The target is a VWA domain-containing protein from Pseudomonadota.

Target sequence: MTLHLVCDISGSMSDGGKPFIMRTLVTTVAQWVLYGYGRTEITLWAWGSEARRIPDWGTRSEFPEQLLSCAGTANGSSLIQSLGDKPDGKVLLFTDGFWSRDDARALKRWKDNLPSNMLRIIKIGADANPQLKGPDLFSSDELFSALDGWLQEDEEWA

Starting minibinder sequence: DALIGYLKRFARFAVRALDEREARAEVKKFLRDAADLTGVSFDDLYRGVEEELERALREKRRARGQ

The two are predicted to dock like this:
Amino acid sequence: MTLHLVCDISGSMSDGGKPFIMRTLVTTVAQWVLYGYGRTEITLWAWGSEARRIPDWGTRSEFPEQLLSCAGTANGSSLIQSLGDKPDGKVLLFTDGFWSRDDARALKRWKDNLPSNMLRIIKIGADANPQLKGPDLFSSDELFSALDGWLQEDEEWA
Amino acid sequence: DALIGYLKRFARFAVRALDEREARAEVKKFLRDAADLTGVSFDDLYRGVEEELERALREKRRARGQ
Repeated sequence: MTLHLVCDISGSMSDGGKPFIMRTLVTTVAQWVLYGYGRTEITLWAWGSEARRIPDWGTRSEFPEQLLSCAGTANGSSLIQSLGDKPDGKVLLFTDGFWSRDDARALKRWKDNLPSNMLRIIKIGADANPQLKGPDLFSSDELFSALDGWLQEDEEWA
Repeated sequence: DALIGYLKRFARFAVRALDEREARAEVKKFLRDAADLTGVSFDDLYRGVEEELERALREKRRARGQ
């Protein structure tokens, strides 16, 4: 199975230490998958004005420094187009949740039409959007709760 | 408390995958990241995991005849 890691690199994400928190989250997930879920493939996506997959990235790769330079917008339509209406794997989205009204609406419609076990969101920053709530949303300090049982349900190895 | 449980699982994974020196290093590295994410001190996390790490290493040594 595939786990898609999606990094919001929009301008609000440049505030405080958010890019460094995101790097630590991605690195931690990569290590978790590397040692505990050897049959899970992992991908990394930069989500800004376009959503683009980082080529040749895997569990042993370093975090791309270009993702620390957050600017611009997070285009919801581009993300949906890139991952598809029915993604081919699970999606873990790292974001502070500050999206345009139109993008937030598009993402909500997309999320609502996905299977309940397909998408989880890690909210970054103490000031992350408080309106972004739900059973599939977690703060950065809840990363392990967001992963536990989620990957194991689809793994032959536990 | 649930956090410590997750970190113990990581320690067991690392011992399974790596030799003893590498496993210890990877566990400490992982605990540093966990400390940064959760705000719990590294010392507290290591204290919570150390016994499980050492037990897993001893079990692996016995299985290998060392």

All structures and effects on binding are computed predictions, presumably reasonable estimates but not measurements.

## Step 1: Asp33→Asn

The Asp33→Asn variant is predicted to bind the target far more tightly than the starting design. Both side chains, in the binder's second helix, rest against target Thr24, and binder Thr38 gains a contact with target Asp141. Because Asn is nearly the same shape as Asp, the likely benefit is the removal of a negative charge, which is costly to shield from water at an interface. This variant becomes the template, the best design so far, on which the next swap is made.

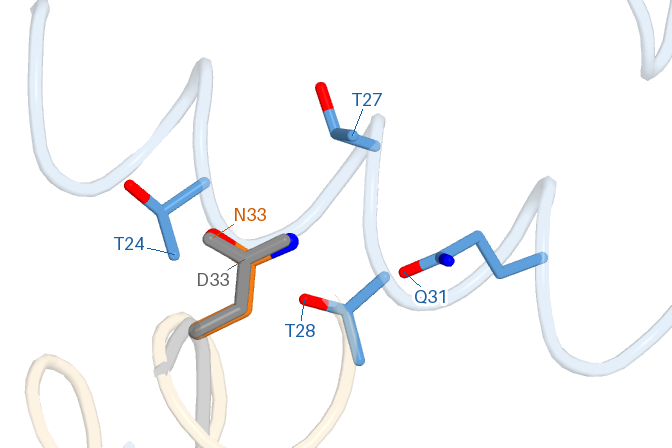
Binder Asp33→Asn, with the old side chain in gray, the new one in orange, and target Thr24, Thr27, Thr28 and Gln31 in blue. Only one of the repeated predictions is pictured each time, with dashes for its possible hydrogen bonds; only those that persist from model to model count as bonds in the text.

## Step 2: Phe13→Leu

In the prediction, Phe13→Leu leaves the binder's affinity about where it was. Phe13, in the first helix, lies against target Tyr35 and Gly36, whereas the smaller Leu reaches only Tyr35. Binder Arg9 also loses its salt bridge to target Asp148, and binder Tyr6 and Thr38 part from target Ser145 and Asp141, respectively. These contacts appear to be dispensable here, and the template is unchanged.

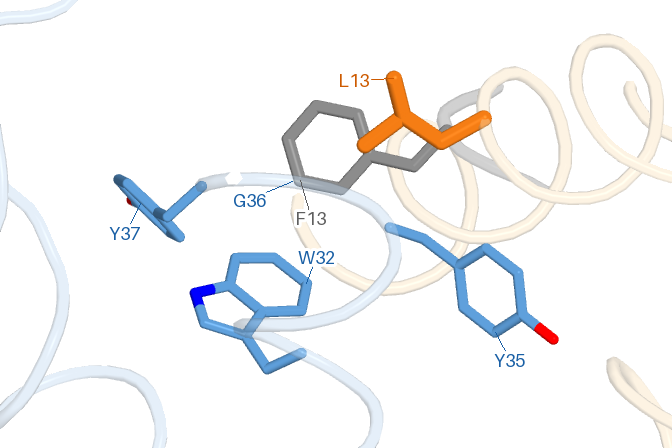
Binder Phe13→Leu beside target Trp32, Tyr35, Gly36 and Tyr37.

## Step 3: Phe13→Trp

With Phe13→Trp, modelled binding to the target rises. The indole keeps the contacts with target Tyr35 and Gly36 and extends to Trp32 and Tyr37, while binder Thr38 loses touch with target Asp141. The larger ring probably helps by covering more of this aromatic patch, where a target helix runs into a loop. Trp13 joins Asn33 in the template.

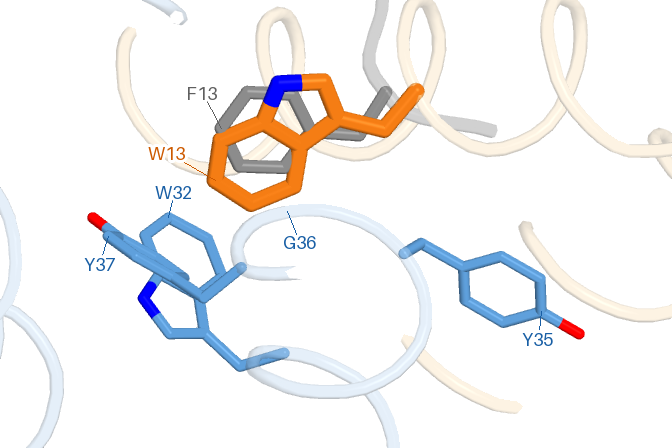
Binder Phe13→Trp beside target Trp32, Tyr35, Gly36 and Tyr37.

## Step 4: Leu7→Val

The Leu7→Val variant is expected to bind about as well as the template. Leu7, in the binder's first helix, touches target Phe144, but the shorter Val has no lasting contact with the target. Binder Arg9 meanwhile meets target Trp32. Phe144 is still covered by binder Leu3, Tyr6, Phe30 and Ala34, which may be why the loss is tolerated. The template keeps Leu7.

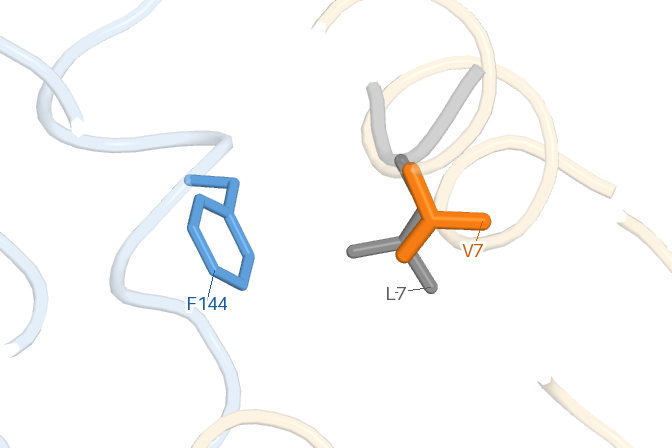
Binder Leu7→Val, shown with target Phe144.

## Step 5: Glu26→Gln

As modelled, Glu26→Gln makes the binder hold the target neither more nor less firmly. From the second helix, Glu26 hydrogen-bonds to target Gln31 and Tyr35 and leans on the Tyr35 ring. The neutral Gln retains only the bond to Gln31, and binder Arg16 picks up a contact with target Trp157. Neither the charge at position 26 nor its link to Tyr35 seems essential. The swap is not carried forward.

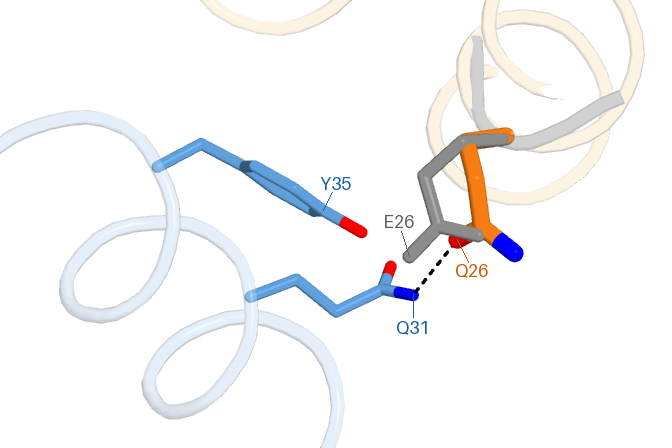
Binder Glu26→Gln, shown with target Gln31 and Tyr35.

## Step 6: Arg64→Ser

With Arg64→Ser, predicted binding holds steady. The position lies in the binder's third helix, and neither side chain makes a persistent contact with the target. Exchanging a long, positively charged residue for a small polar one plausibly matters little away from the interface. The template retains Arg64.

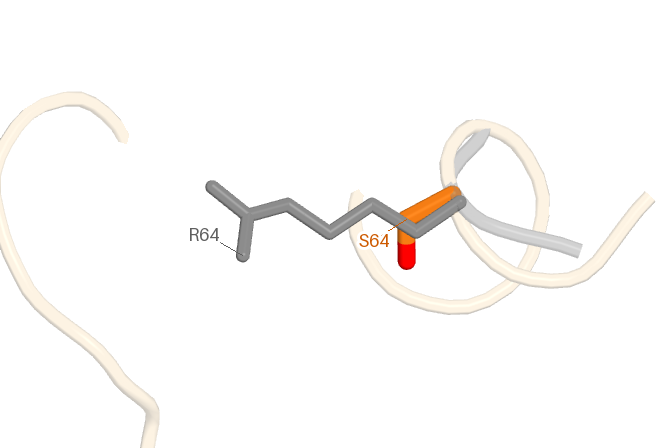
Binder Arg64→Ser, with no target residue near enough to be drawn.

## Step 7: Phe30→Ile

The Phe30→Ile variant is predicted to bind about as tightly as the template. Phe30, in the second helix, sits among target Thr28, Gln31, Trp32 and Phe144, and Ile reaches all of these except Trp32. Nearby, binder Glu26 trades its hydrogen bond to target Tyr35 for a backbone hydrogen bond with Gln31. Binder Lys29 and Thr38 meet target Gln31 and Asp141, respectively, and binder Leu37 leaves target Thr28. A sizeable aliphatic group can apparently stand in for the ring, given some local adjustment. Phe30 stays in the template.

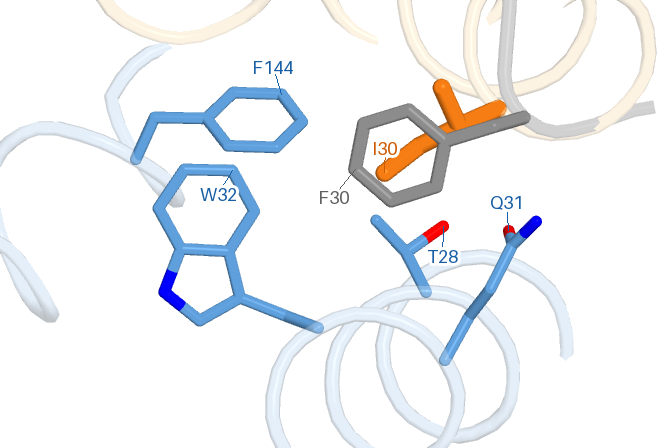
Binder Phe30→Ile, shown with target Thr28, Gln31, Trp32 and Phe144.

## Step 8: Leu18→Ala

In the model, Leu18→Ala leaves the binder's grip on the target essentially unaltered. Leu18, in the loop between the first and second helices, touches target Tyr35, and Ala gives up that contact. Binder Leu7 also parts from target Phe144. In exchange, binder Arg16 meets target Trp157, while target Gln31 gains a contact with binder Lys29 and a backbone hydrogen bond with binder Glu26. The leucine's contribution seems small or readily replaced. The template is unchanged.

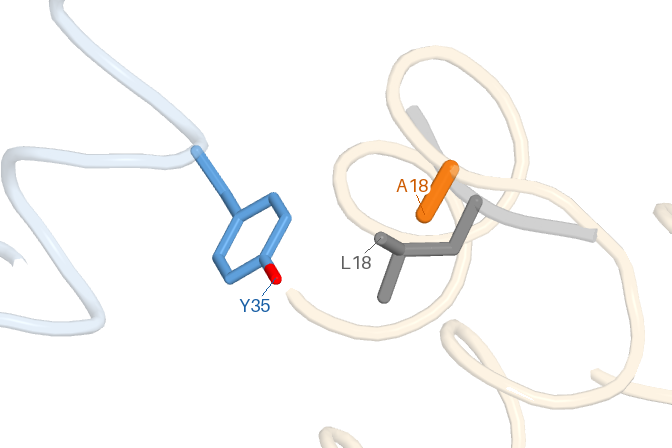
Binder Leu18→Ala, shown with target Tyr35.

## Step 9: Asn33→Gly

After the Asn33→Gly swap, computed binding stays level. Asn33 rests against target Thr24, whereas Gly, having no side chain, only grazes Thr24 and Thr28. That the amide can go without evident cost suggests that the gain in step 1 comes from removing the Asp carboxylate more than from any interaction specific to Asn. The template keeps Asn33.

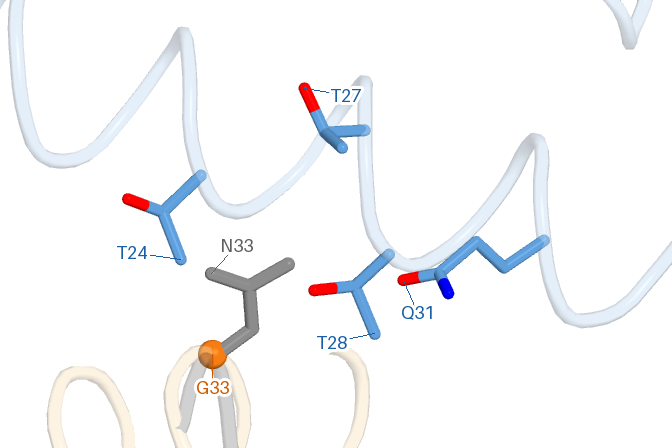
Binder Asn33→Gly, shown with target Thr24, Thr27, Thr28 and Gln31.

## Step 10: Leu18→Tyr

The Leu18→Tyr variant is expected to bind far less tightly than the template. Tyr keeps the contact with target Tyr35 and adds a hydrogen bond to it. Binder Arg9 gains a salt bridge to target Glu153, and binder Trp13 meets target Trp157. However, binder Phe10 and Trp13 both lose target Trp32, and binder Leu7 loses target Phe144. Since Ala is tolerated at this loop position, the likely problem is bulk: the ring may displace the first helix from Trp32, at a cost the new contacts do not repay. Leu18 is retained.

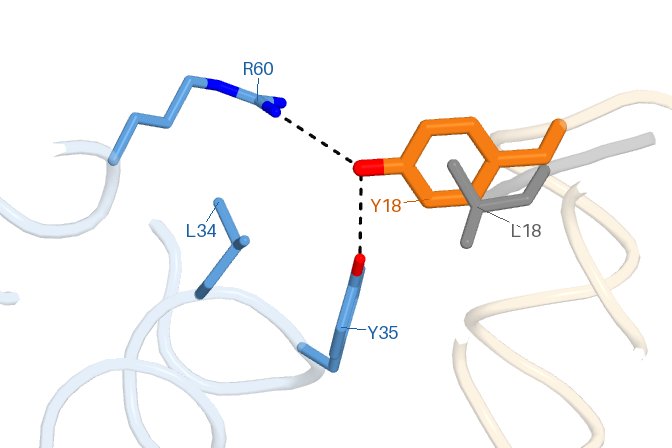
Binder Leu18→Tyr, shown with target Leu34, Tyr35 and Arg60.

## Step 11: Leu37→Lys

In the prediction, Leu37→Lys greatly weakens the binder's hold on the target. Leu37, in the second helix, nestles against target Thr24, Leu25 and Thr28. The Lys variant cannot be placed on the target with confidence, so its contacts are unknown. A reasonable inference is that a charged amino group is poorly accommodated on a surface that suits a nonpolar side chain. The swap is set aside.

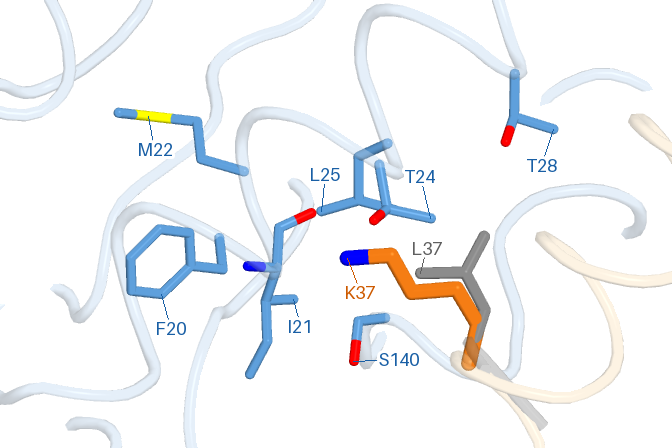
Binder Leu37→Lys, overlaid on the template's pose, with target residues including Ile21, Thr24, Leu25, Thr28 and Ser140.

## Step 12: Tyr6→Glu

With Tyr6→Glu, modelled binding drops. Tyr6, in the first helix, lies against target Trp32, Phe144 and Asp148 and hydrogen-bonds to Asp148. Glu still touches Phe144 and Asp148 and forms a hydrogen bond to Trp32, but it brings its own negative charge close to that of Asp148. This repulsion, along with the loss of nonpolar surface, probably outweighs a new contact between binder Ala2 and target Asp148 and a new hydrogen bond from binder Arg9 to target Tyr37. The template keeps Tyr6.

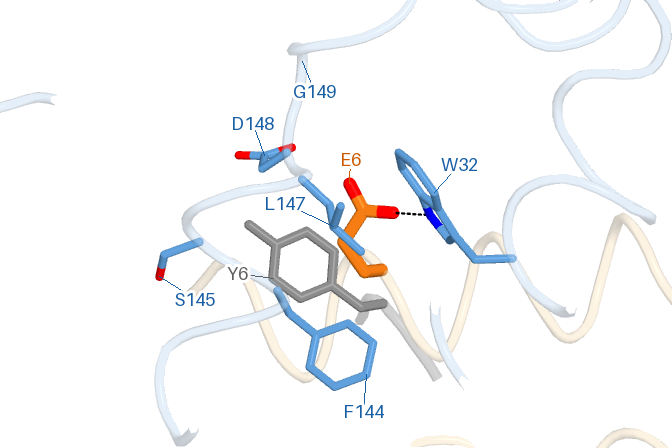
Binder Tyr6→Glu, with target residues including Trp32, Phe144, Ser145 and Asp148.

## Step 13: Asp36→Gln

The Asp36→Gln variant is predicted to bind about as well as the template. Asp36, in the second helix, only brushes target Thr24, whereas the longer Gln settles against it and forms a hydrogen bond. Binder Arg16 also meets target Trp157. A hydrogen bond at the rim of an interface often just replaces one to water, which may explain why the closer contact brings no evident gain. The swap is not adopted.

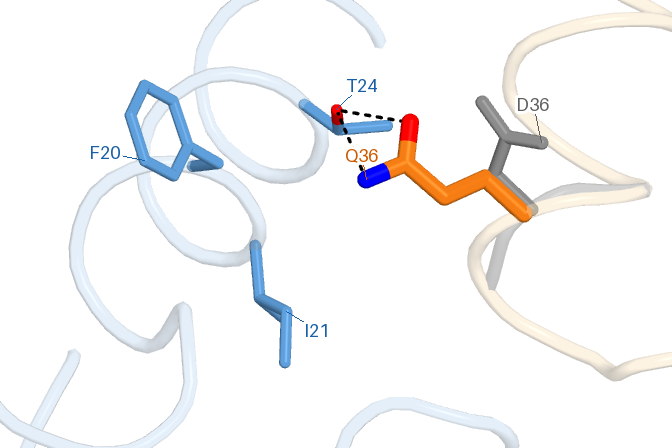
Binder Asp36→Gln, shown with target Phe20, Ile21 and Thr24.

## Step 14: Tyr6→Ile

As computed, Tyr6→Ile makes no clear difference to the binder's affinity. Ile cannot form the tyrosine's hydrogen bond to target Asp148, but it stays in contact with Trp32, Phe144 and Asp148. Binder Arg16 and Thr38 gain contacts with target Trp157 and Phe144, respectively. Set beside the Glu variant, this suggests that an uncharged, largely nonpolar side chain matters more at position 6 than the hydrogen bond does. The template is unchanged.

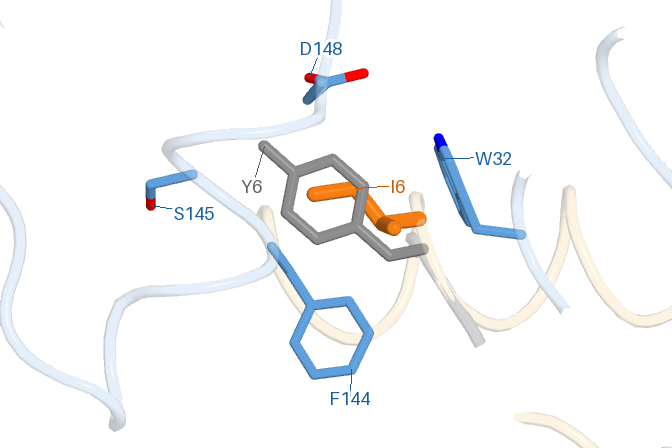
Binder Tyr6→Ile beside target Trp32, Phe144, Ser145 and Asp148.

## Step 15: Leu37→Asn

With Leu37→Asn, predicted binding falls sharply. The variant yields no reliable bound arrangement to compare with the leucine's fit against target Thr24, Leu25 and Thr28. Asn is neutral and close to Leu in size, so the charge and length of Lys cannot account for both results at this position. The shared cause is more likely the replacement of a hydrophobic group with a polar one. Leu37 stays in the template.

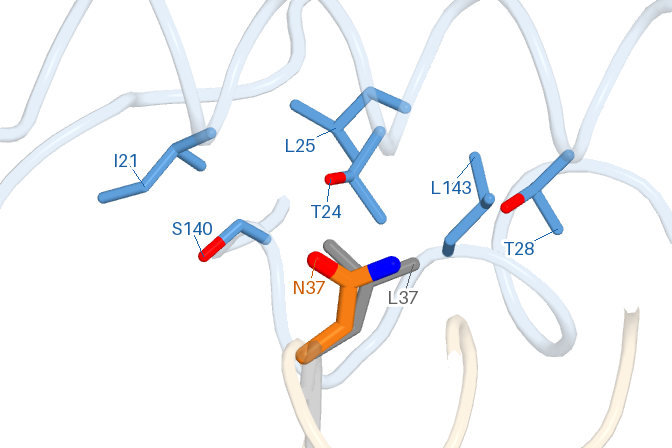
Binder Leu37→Asn, overlaid on the template's pose, with target Ile21, Thr24, Leu25, Thr28, Ser140 and Leu143.

## Step 16: Tyr6→Val

The Tyr6→Val variant is expected to roughly match the template in binding. Like Ile, Val touches target Trp32, Phe144 and Asp148 without the hydrogen bond to Asp148, and here binder Leu7 also slips away from Phe144. Even a fairly small hydrophobic side chain thus seems sufficient, in keeping with charge being the main liability of Glu. The template retains Tyr6.

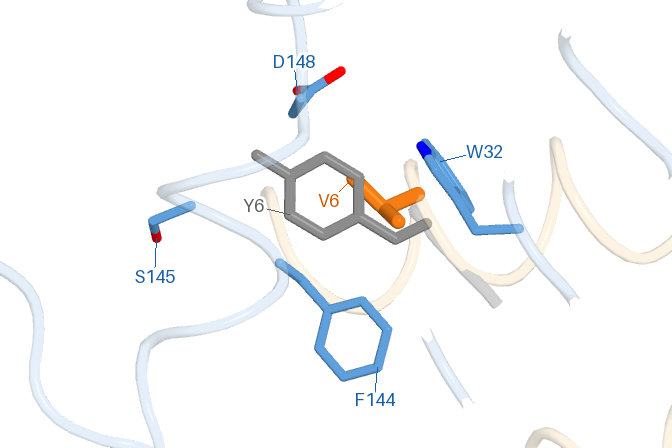
Binder Tyr6→Val beside target Trp32, Phe144, Ser145 and Asp148.

## Step 17: Glu26→His

In the model, Glu26→His neither tightens nor loosens the binder's hold appreciably. His preserves both the hydrogen bond and the close contact with target Tyr35 but loses the bond to target Gln31. This is the reverse of the Gln variant, so either target partner can apparently be spared. The swap is not carried forward.

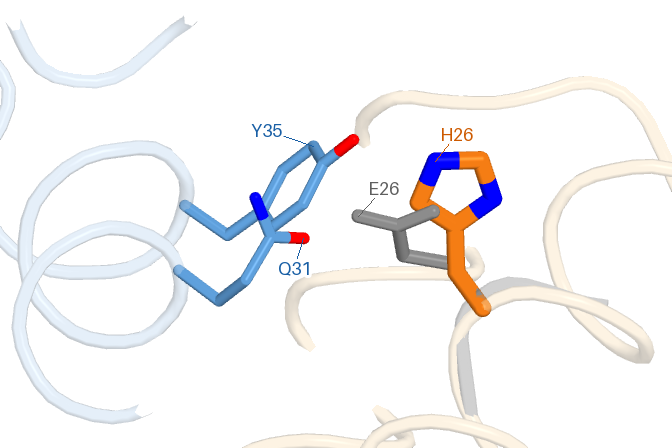
Binder Glu26→His, shown with target Gln31 and Tyr35.

## Step 18: Asn33→Thr

After the Asn33→Thr swap, computed binding drops steeply. Asn33 lies against target Thr24, but the placement of the Thr variant is too uncertain for contacts to explain the result. Gly is tolerated here, so loss of the amide is an unlikely cause. One possibility is that Thr, which branches next to the backbone, crowds the facing target helix or strains the binder's own. The template keeps Asn33.

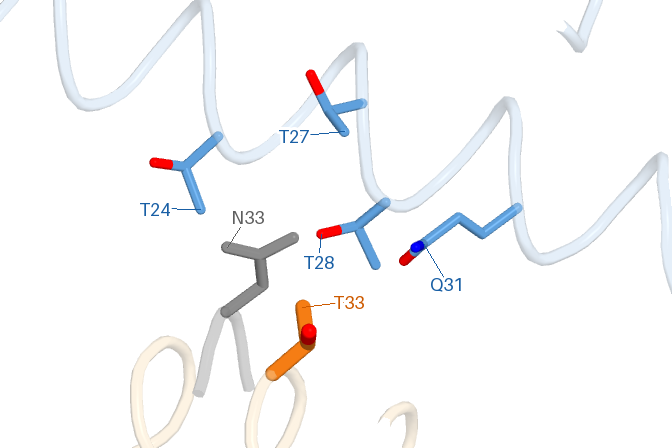
Binder Asn33→Thr, overlaid on the template's pose, with target Thr24, Thr27, Thr28 and Gln31.

## Step 19: Glu26→Asn

The Glu26→Asn variant is predicted to bind about as tightly as the template. The shorter Asn only skims target Gln31 and Tyr35 and makes neither of the glutamate's hydrogen bonds. Together with the Gln and His variants, this suggests that these bonds add little net stability to the modelled complex. Glu26 is retained.

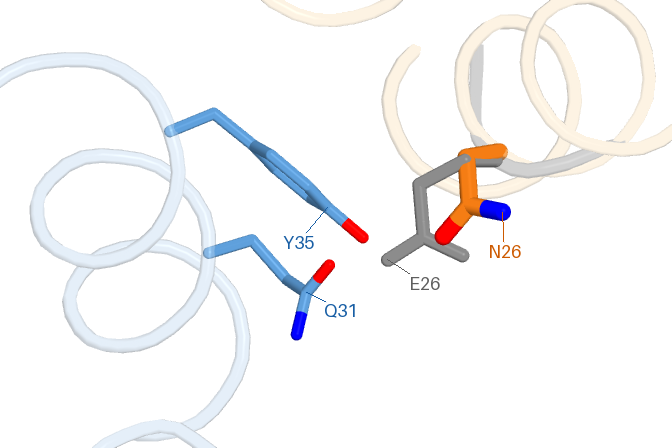
Binder Glu26→Asn, shown with target Gln31 and Tyr35.

## What the predictions favor

The best design of the series carries Asp33→Asn and Phe13→Trp. It is predicted to bind far more tightly than the starting design, and its interface is modelled with confidence.

Final minibinder sequence: DALIGYLKRFARWAVRALDEREARAEVKKFLRNAADLTGVSFDDLYRGVEEELERALREKRRARGQ

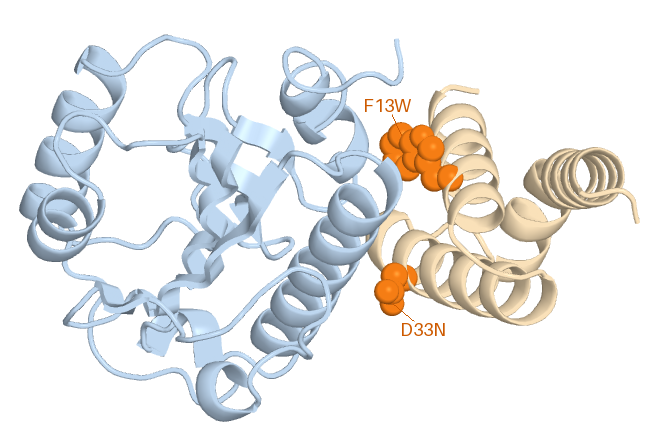
The whole final complex, with the target in pale blue, the binder in pale orange, and the changed side chains, Trp13 and Asn33, as orange spheres.

The predictions favor a binder whose first two helices present a mostly hydrophobic face to the target helix running from Thr24 to Gly36 and to target Phe144. In the binder's second helix, positions 37 and 33 are the most sensitive of those varied. Position 37 favors a nonpolar side chain, Leu, against target Thr24, Leu25 and Thr28. Position 33 favors a small neutral residue without a branch next to the backbone, with Asn and Gly serving about equally.

In the binder's first helix, position 13 favors the broad ring of Trp, which spans target Trp32, Tyr35, Gly36 and Tyr37. Position 6 accepts Tyr, Ile or Val against target Trp32, Phe144 and Asp148. Binder Leu3, Phe10, Ala17 and Ala34 add to the hydrophobic face, and Arg9 and Arg16 make polar contacts, but none of these is varied, so their importance is untested. There is latitude at binder positions 26, 36 and 64, and smaller nonpolar residues are tolerated individually at 7, 18 and 30.

The predictions disfavor a polar or charged residue at binder position 37, Asp or Thr at 33, a ring as bulky as Tyr at 18, and a negative charge at 6, next to target Asp148. Across these variants, predicted affinity appears to depend more on well-fitted nonpolar surface and on avoiding misplaced charge than on adding hydrogen bonds.